Shaping a nanobody against a Prevotella pyrophosphokinase

The surface covered by the binder is mostly helical: two stretches of helix and their neighbouring loops, with hydrophobic side chains set among charged and polar ones. It belongs to 2-amino-4-hydroxy-6-hydroxymethyldihydropteridine pyrophosphokinase from Prevotella, and the binder is a nanobody of 121 residues. All structures and binding effects here come from computation, not measurement.

Target sequence: MVMHQVILSLGANYQAEKNLPEAQKSLGQILFSPHYTDAIWTEPIASKRTDLYLNQLVKAQTELDFEALIKAIKEIEIWHGRTPEEREQGIVRIDIDVLEFDGVHHHQRDWERPYVKDLLPQL

Starting nanobody: QVQLVESGGGLVQAGGSLRLSCAASGFTSNGGITWWYRQAPGKEREWVAAISGLLGIKWYADSVKGRFTISRDNAKNTVYLQMNSLKPEDTAVYYCNVLWFDDDGEETDYWGQGTQVTVSA

Numbering runs sequentially along each chain rather than following an antibody scheme, and mutations are always in the binder. At the start, binder Ile33, Trp35, Trp47, Ala50 and Trp59 gather around target Trp79. The CDR2 loop hydrogen-bonds to target Glu75, while CDR3 forms salt bridges with target Arg82 and Arg87. Each mutant is built on the best design so far and compared with it.

Mutant 1 is p.Ser52Arg + p.Leu99Phe + p.Asp109Arg. Binder Ser52 hydrogen-bonds to target Glu75, Leu99 lies against target Arg82 and Arg87, and Asp109 pairs with that same Arg87. With these mutations applied, predicted binding is greatly reduced, and they are dropped. No reliable binding geometry emerges. Crowding at position 52 or charge repulsion at 109 could be responsible, but the effects cannot be separated.

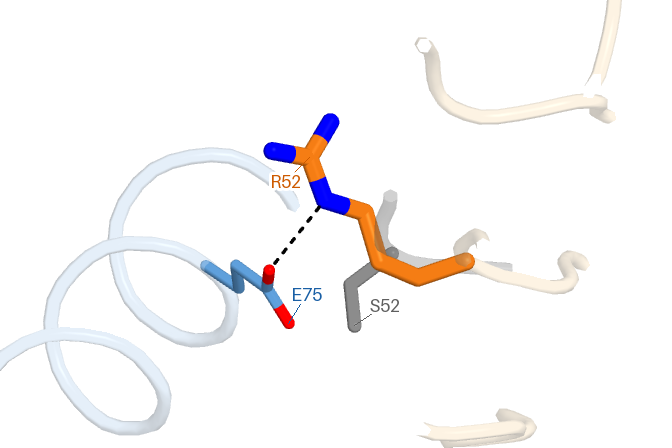
The site of p.Ser52Arg, with the old side chain in gray, the new one in orange and target Glu75 in blue. Only one of the repeated predictions is pictured each time, with dashes for its possible hydrogen bonds; the description keeps to bonds found in a majority of the models.

Mutant 2 is p.Trp59Ile + p.Phe101Ile. In CDR2, Trp59 hydrogen-bonds to target Ser26 and touches target Ile76 and Trp79; in CDR3, Phe101 rests on target Ile78. With this pair, computed binding holds about steady, so the starting design stays. Binder Ile59 retains only target Trp79, while Ile101 reaches target Lys71, Lys74, Glu75 and Ile78. The nanobody shifts, and its Trp35 and Trp47 leave target Trp79, so gains and losses may cancel.

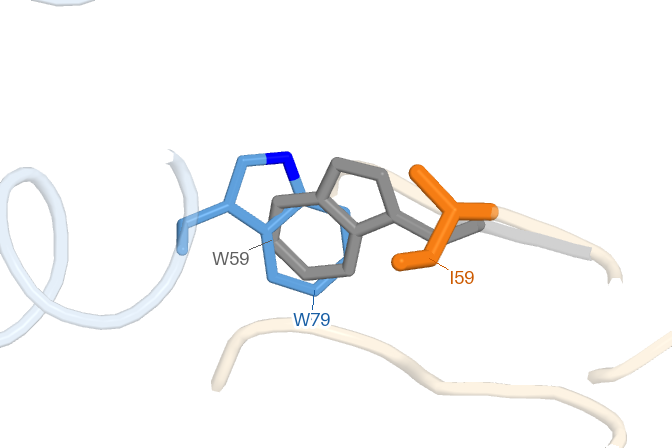
The site of p.Trp59Ile beside target Trp79, with the old binder superimposed on the new pose.

Mutant 3 is p.Glu107Leu, replacing a CDR3 glutamate that forms a salt bridge with target Arg82. The mutation is predicted to strengthen binding and is carried forward. Binder Leu107 only grazes target Arg87, and binder Lys65 no longer sits near the like-charged target Lys25. That relief may help, and exposed salt bridges often contribute little, but the contacts do not fully explain the gain.

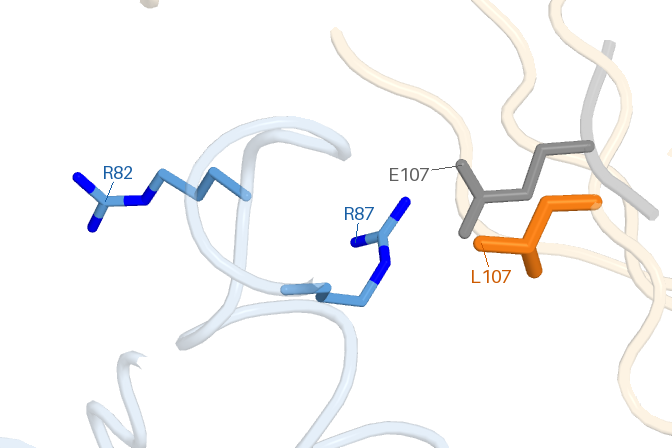
The site of p.Glu107Leu with target Arg82 and Arg87.

Mutant 4 is p.Ile57Met + p.Phe101Tyr + p.Leu107Asp. In CDR2, Ile57 nestles among target Gln29, Ile30, Ala72 and Ile76; binder Phe101 touches target Ile78, and Leu107 brushes target Arg87. I'd call this set neutral for predicted binding, and it is not kept. Binder Met57 trades target Ile30 for Glu75, Tyr101 adds target Lys74, and Asp107 restores the bridge to target Arg82. Regaining that bridge brings no evident net benefit in this company.

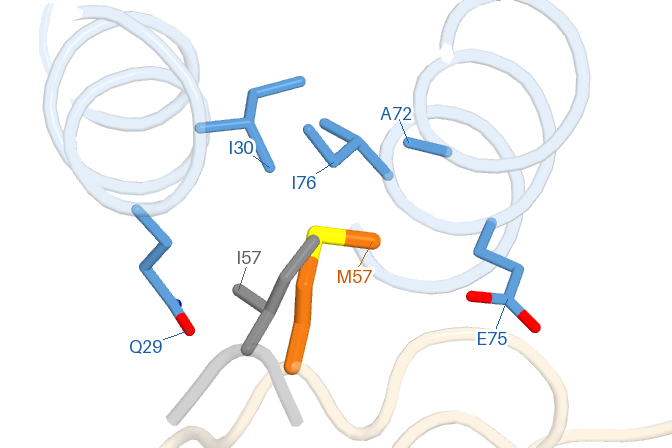
The site of p.Ile57Met with target Gln29, Ile30, Ala72, Glu75 and Ile76.

Mutant 5 is p.Leu55Arg, at a CDR2 leucine lying against target Leu64 and Ala72. The modelled complex is likely far looser than with the best design so far, so leucine stays. The binder cannot be placed with confidence. Plausibly, the loop in its present form accommodates a long, charged side chain poorly beside this hydrophobic patch.

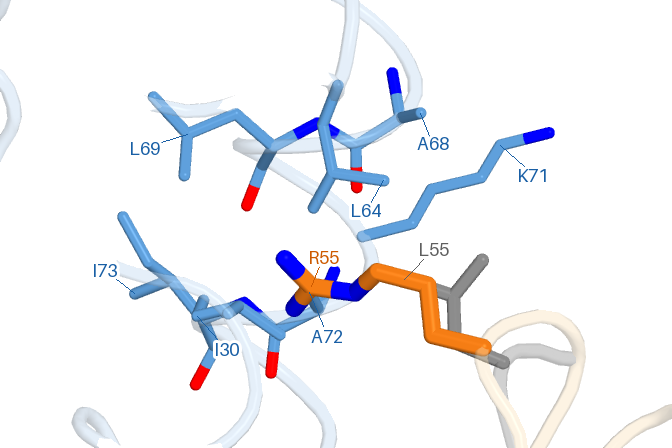
The p.Leu55Arg mutant laid onto the earlier design's pose, with nearby target residues including Leu64, Ala68 and Ala72.

Mutant 6 is p.Gly53Leu + p.Leu54Phe. Both CDR2 residues make backbone hydrogen bonds to target Glu75, and Leu54 also leans on target Lys71 and Glu75. With these applied, predicted binding is roughly maintained, and neither is adopted. The backbone bonds survive, Phe54 touches target Ala68 and Lys71, and binder Gly32 gains a bond to target Glu75. Contacts lost by binder Ile57 and Lys58 may offset the additions.

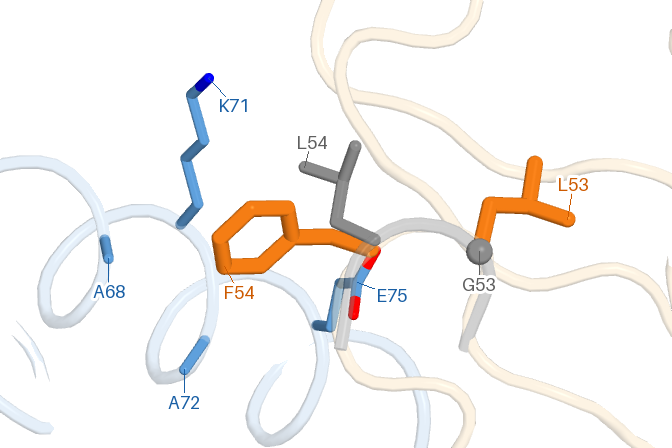
The sites of p.Gly53Leu + p.Leu54Phe with target Ala68, Lys71, Ala72 and Glu75.

Mutant 7 is p.Phe101Ile alone, removing the ring that rests on target Ile78. With it, modelled binding stays about level, and phenylalanine remains. Isoleucine meets the same target residue, which suggests that this contact does not require an aromatic ring.

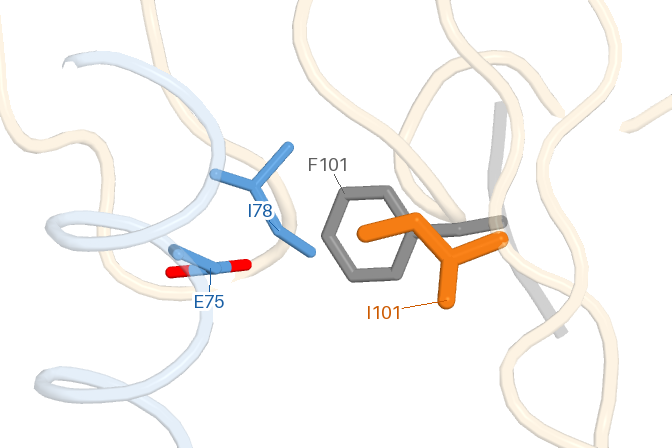
The site of p.Phe101Ile with target Glu75 and Ile78.

Mutant 8 is p.Leu55Phe + p.Ile57Val + p.Phe101Tyr. Binder Leu55 and Ile57 together cover target Gln29, Ile30, Leu64, Ala72 and Ile76, while binder Phe101 meets target Ile78. The combination is predicted to weaken binding and is discarded. Binder Phe55 exchanges target Ala72 for Ala68, Tyr101 stays on target Ile78, and Val57 keeps only target Gln29. Lost hydrophobic packing around the shorter valine is a reasonable explanation, though that mutation is not isolated.

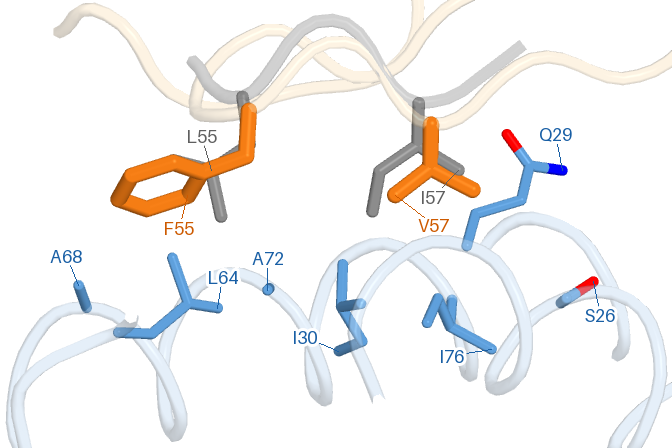
The sites of p.Leu55Phe + p.Ile57Val with target residues including Gln29, Ile30, Leu64, Ala68, Ala72 and Ile76.

Mutant 9 is p.Ala50Ile, at a CDR2 alanine in light contact with target Trp79. On the prediction, I'd call it a heavy loss for binding, and alanine stays. There is no dependable model of the new contacts. A branched side chain probably overfills a space already shared by target Trp79 and the binder's own tryptophans.

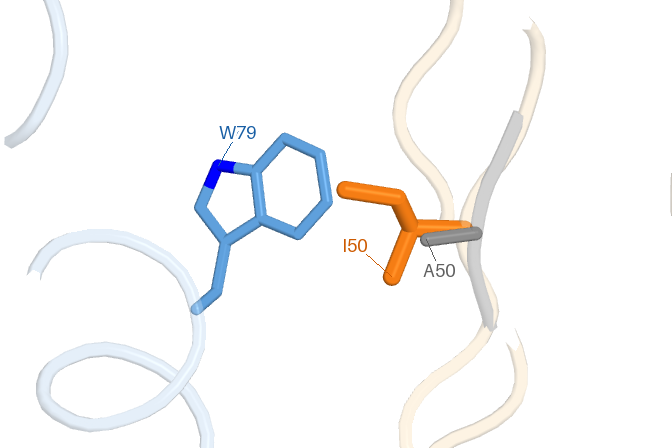
The p.Ala50Ile mutant laid onto the earlier design's pose, beside target Trp79.

Mutant 10 is p.Leu107Trp, at the CDR3 leucine that skims target Arg87. The computed complex is likely about as tight as with the best design so far, which is retained. Tryptophan lies against target Ile78 and Arg87, but extra contact here apparently adds little.

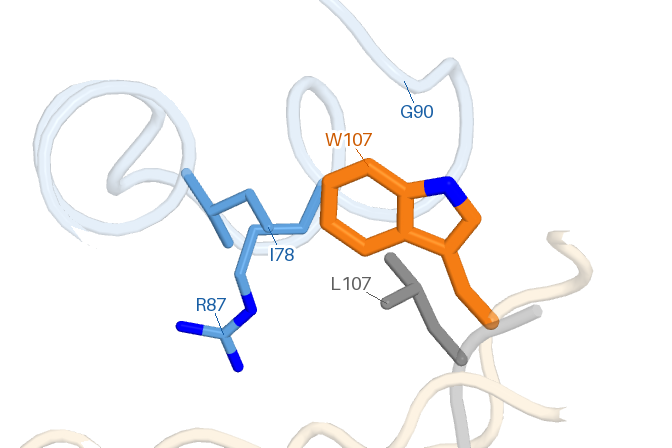
The site of p.Leu107Trp with target Ile78, Arg87 and Gly90.

Mutant 11 is p.Asn30Asp + p.Leu54Ser. In CDR1, Asn30 has no lasting target contact; binder Leu54 touches target Lys71 and Glu75, with a backbone bond to the latter. With both applied, predicted binding is enhanced, and both are carried forward. Binder Asp30 still finds no stable partner, whereas Ser54 keeps the backbone bond and adds a side-chain hydrogen bond to target Glu75. A hydroxyl suits a carboxylate and may explain the gain, but the credit belongs to the pair.

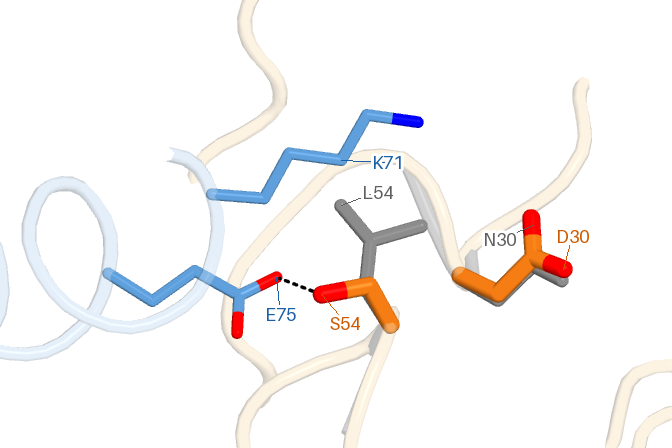
The sites of p.Asn30Asp + p.Leu54Ser with target Lys71 and Glu75.

Mutant 12 is p.Gly53Leu + p.Leu55Arg. Binder Gly53 now only brushes target Glu75, and Leu55 sits against target Leu64 and Ala72. With this pair, computed binding improves, making it the best design so far. Binder Arg55 keeps target Leu64, the backbones of binder Leu53 and Gly32 bond to target Glu75, and binder Asp30 forms a salt bridge with target Lys71. Recall that the same arginine fares very badly in mutant 5. Positions 30, 53 and 54 now differ, so its effect seems to depend on its surroundings.

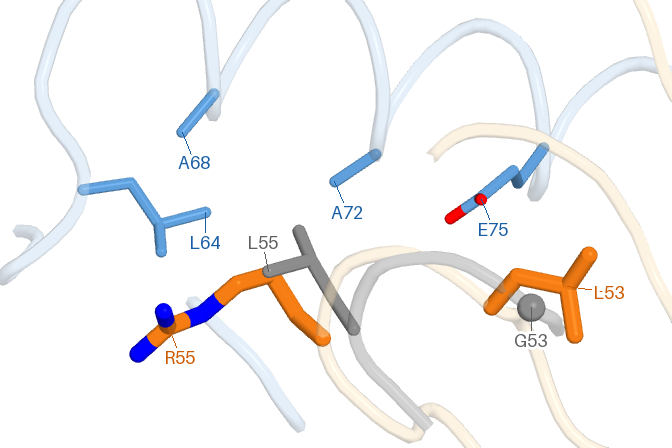
The sites of p.Gly53Leu + p.Leu55Arg with target Leu64, Ala68, Ala72 and Glu75.

Mutant 13 is p.Ile57Met + p.Leu99Arg + p.Gly105Asp. Binder Ile57 contacts target Gln29, Ile30 and Ile76; in CDR3, Leu99 just reaches target Ile78, and Gly105 grazes target Lys74. The set is predicted to strengthen binding, and all three are kept. Binder Met57 adds target Ala72, Arg99 remains marginal, and Asp105 has no persistent contact. Elsewhere, binder Leu107 gains target Pro84 and Trp59 loses target Ile76. Flexible methionine may fill its patch better, but it also appears in the neutral mutant 4, so the cause remains uncertain.

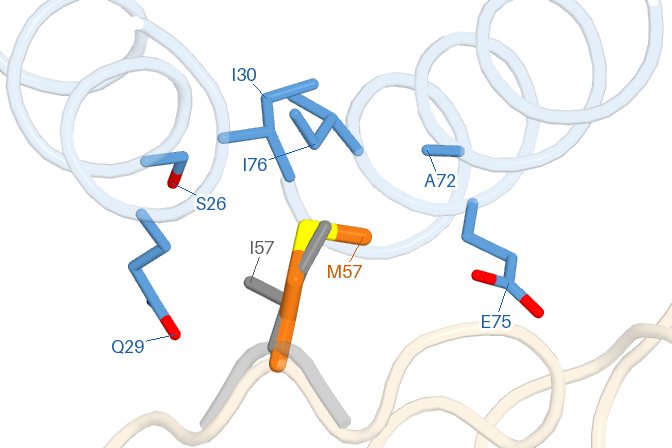
The site of p.Ile57Met with target Ser26, Gln29, Ile30, Ala72, Glu75 and Ile76.

Mutant 14 is p.Ile33Val + p.Glu106Arg. In CDR1, Ile33 spans target Glu75, Ile78 and Trp79; in CDR3, Glu106 has no regular partner on the target. I'd call the pair neutral for modelled binding, and it is set aside. Binder Val33 loses target Trp79, Arg106 stays unengaged, and binder Trp59 regains target Ile76, perhaps compensating.

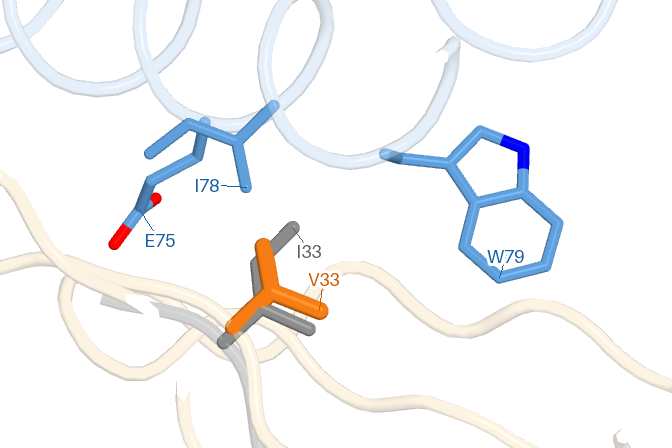
The site of p.Ile33Val with target Glu75, Ile78 and Trp79.

Mutant 15 is p.Gly31Ser + p.Ile33Val, both in CDR1. Binder Gly31 lightly touches target Lys71 and Glu75, and Ile33 covers target Glu75, Ile78 and Trp79. The complex is expected to be about as tight as with the best design so far, which stands. Valine again falls short of target Trp79, while Ser31 settles against target Lys71. That contact and a new backbone bond between binder Asp105 and target Arg87 may balance the loss.

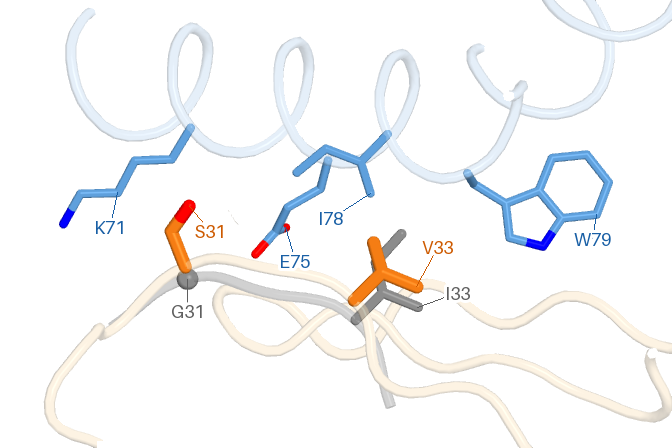
The sites of p.Gly31Ser + p.Ile33Val with target Lys71, Glu75, Ile78 and Trp79.

Mutant 16 is p.Lys58Thr, at a CDR2 residue whose backbone hydrogen-bonds to target Gln29. With it applied, predicted binding is essentially maintained, and lysine stays. Threonine makes the same bond, presumably because a backbone interaction depends little on the side chain.

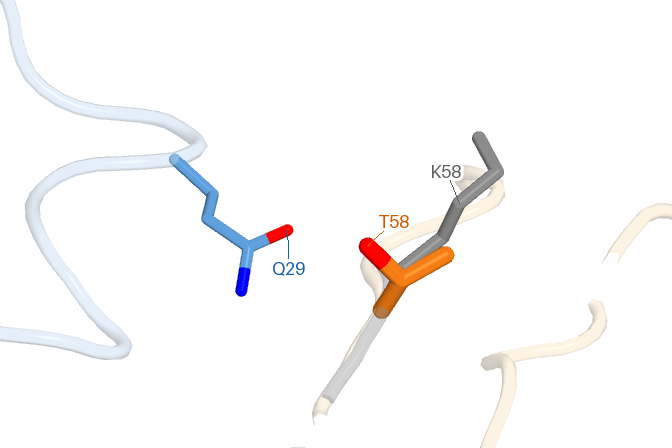
The site of p.Lys58Thr with target Gln29.

The best design overall is mutant 13, which carries p.Asn30Asp + p.Gly53Leu + p.Leu54Ser + p.Leu55Arg + p.Ile57Met + p.Leu99Arg + p.Gly105Asp + p.Glu107Leu. It is predicted to bind far better than the starting nanobody, and its interface is modelled with confidence.

Final sequence: QVQLVESGGGLVQAGGSLRLSCAASGFTSDGGITWWYRQAPGKEREWVAAISLSRGMKWYADSVKGRFTISRDNAKNTVYLQMNSLKPEDTAVYYCNVRWFDDDDELTDYWGQGTQVTVSA

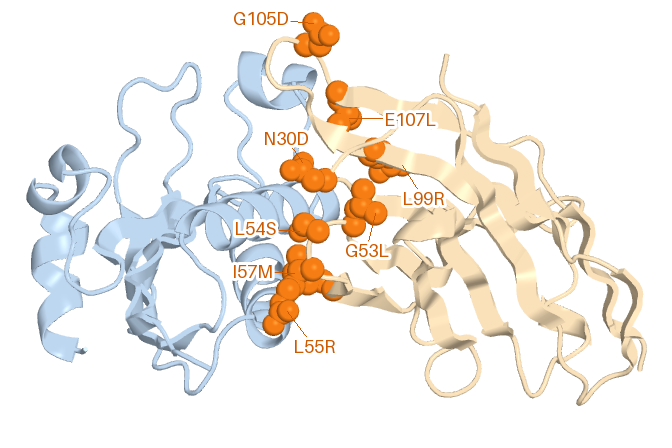
The whole final complex, with the target in pale blue, the binder in pale orange and side chains that differ from the start as orange spheres.

What does this target want from a binder? The predictions favor hydrogen bonds converging on target Glu75, from the small hydroxyl side chains of binder Ser52 and Ser54 and the backbone at positions 32, 53 and 54, with an acidic residue at binder position 30 facing target Lys71. Around this polar centre they favor hydrophobic cover. Binder Ile33, Trp35, Trp47, Trp59 and a small Ala50 enclose target Trp79; binder Trp100 and Phe101 lie over target Lys74 and Ile78; and methionine or isoleucine at binder position 57 reaches target Ile30 and Ile76.

The predictions argue against added bulk at binder position 50 and, less certainly because they come with other mutations, against arginine at 52 or 109 and valine at 57. They support arginine at 55 only in the company of binder Asp30, Leu53 and Ser54. Binder positions 58, 101 and 107 tolerate some variety, and a salt bridge from 107 to target Arg82 appears dispensable.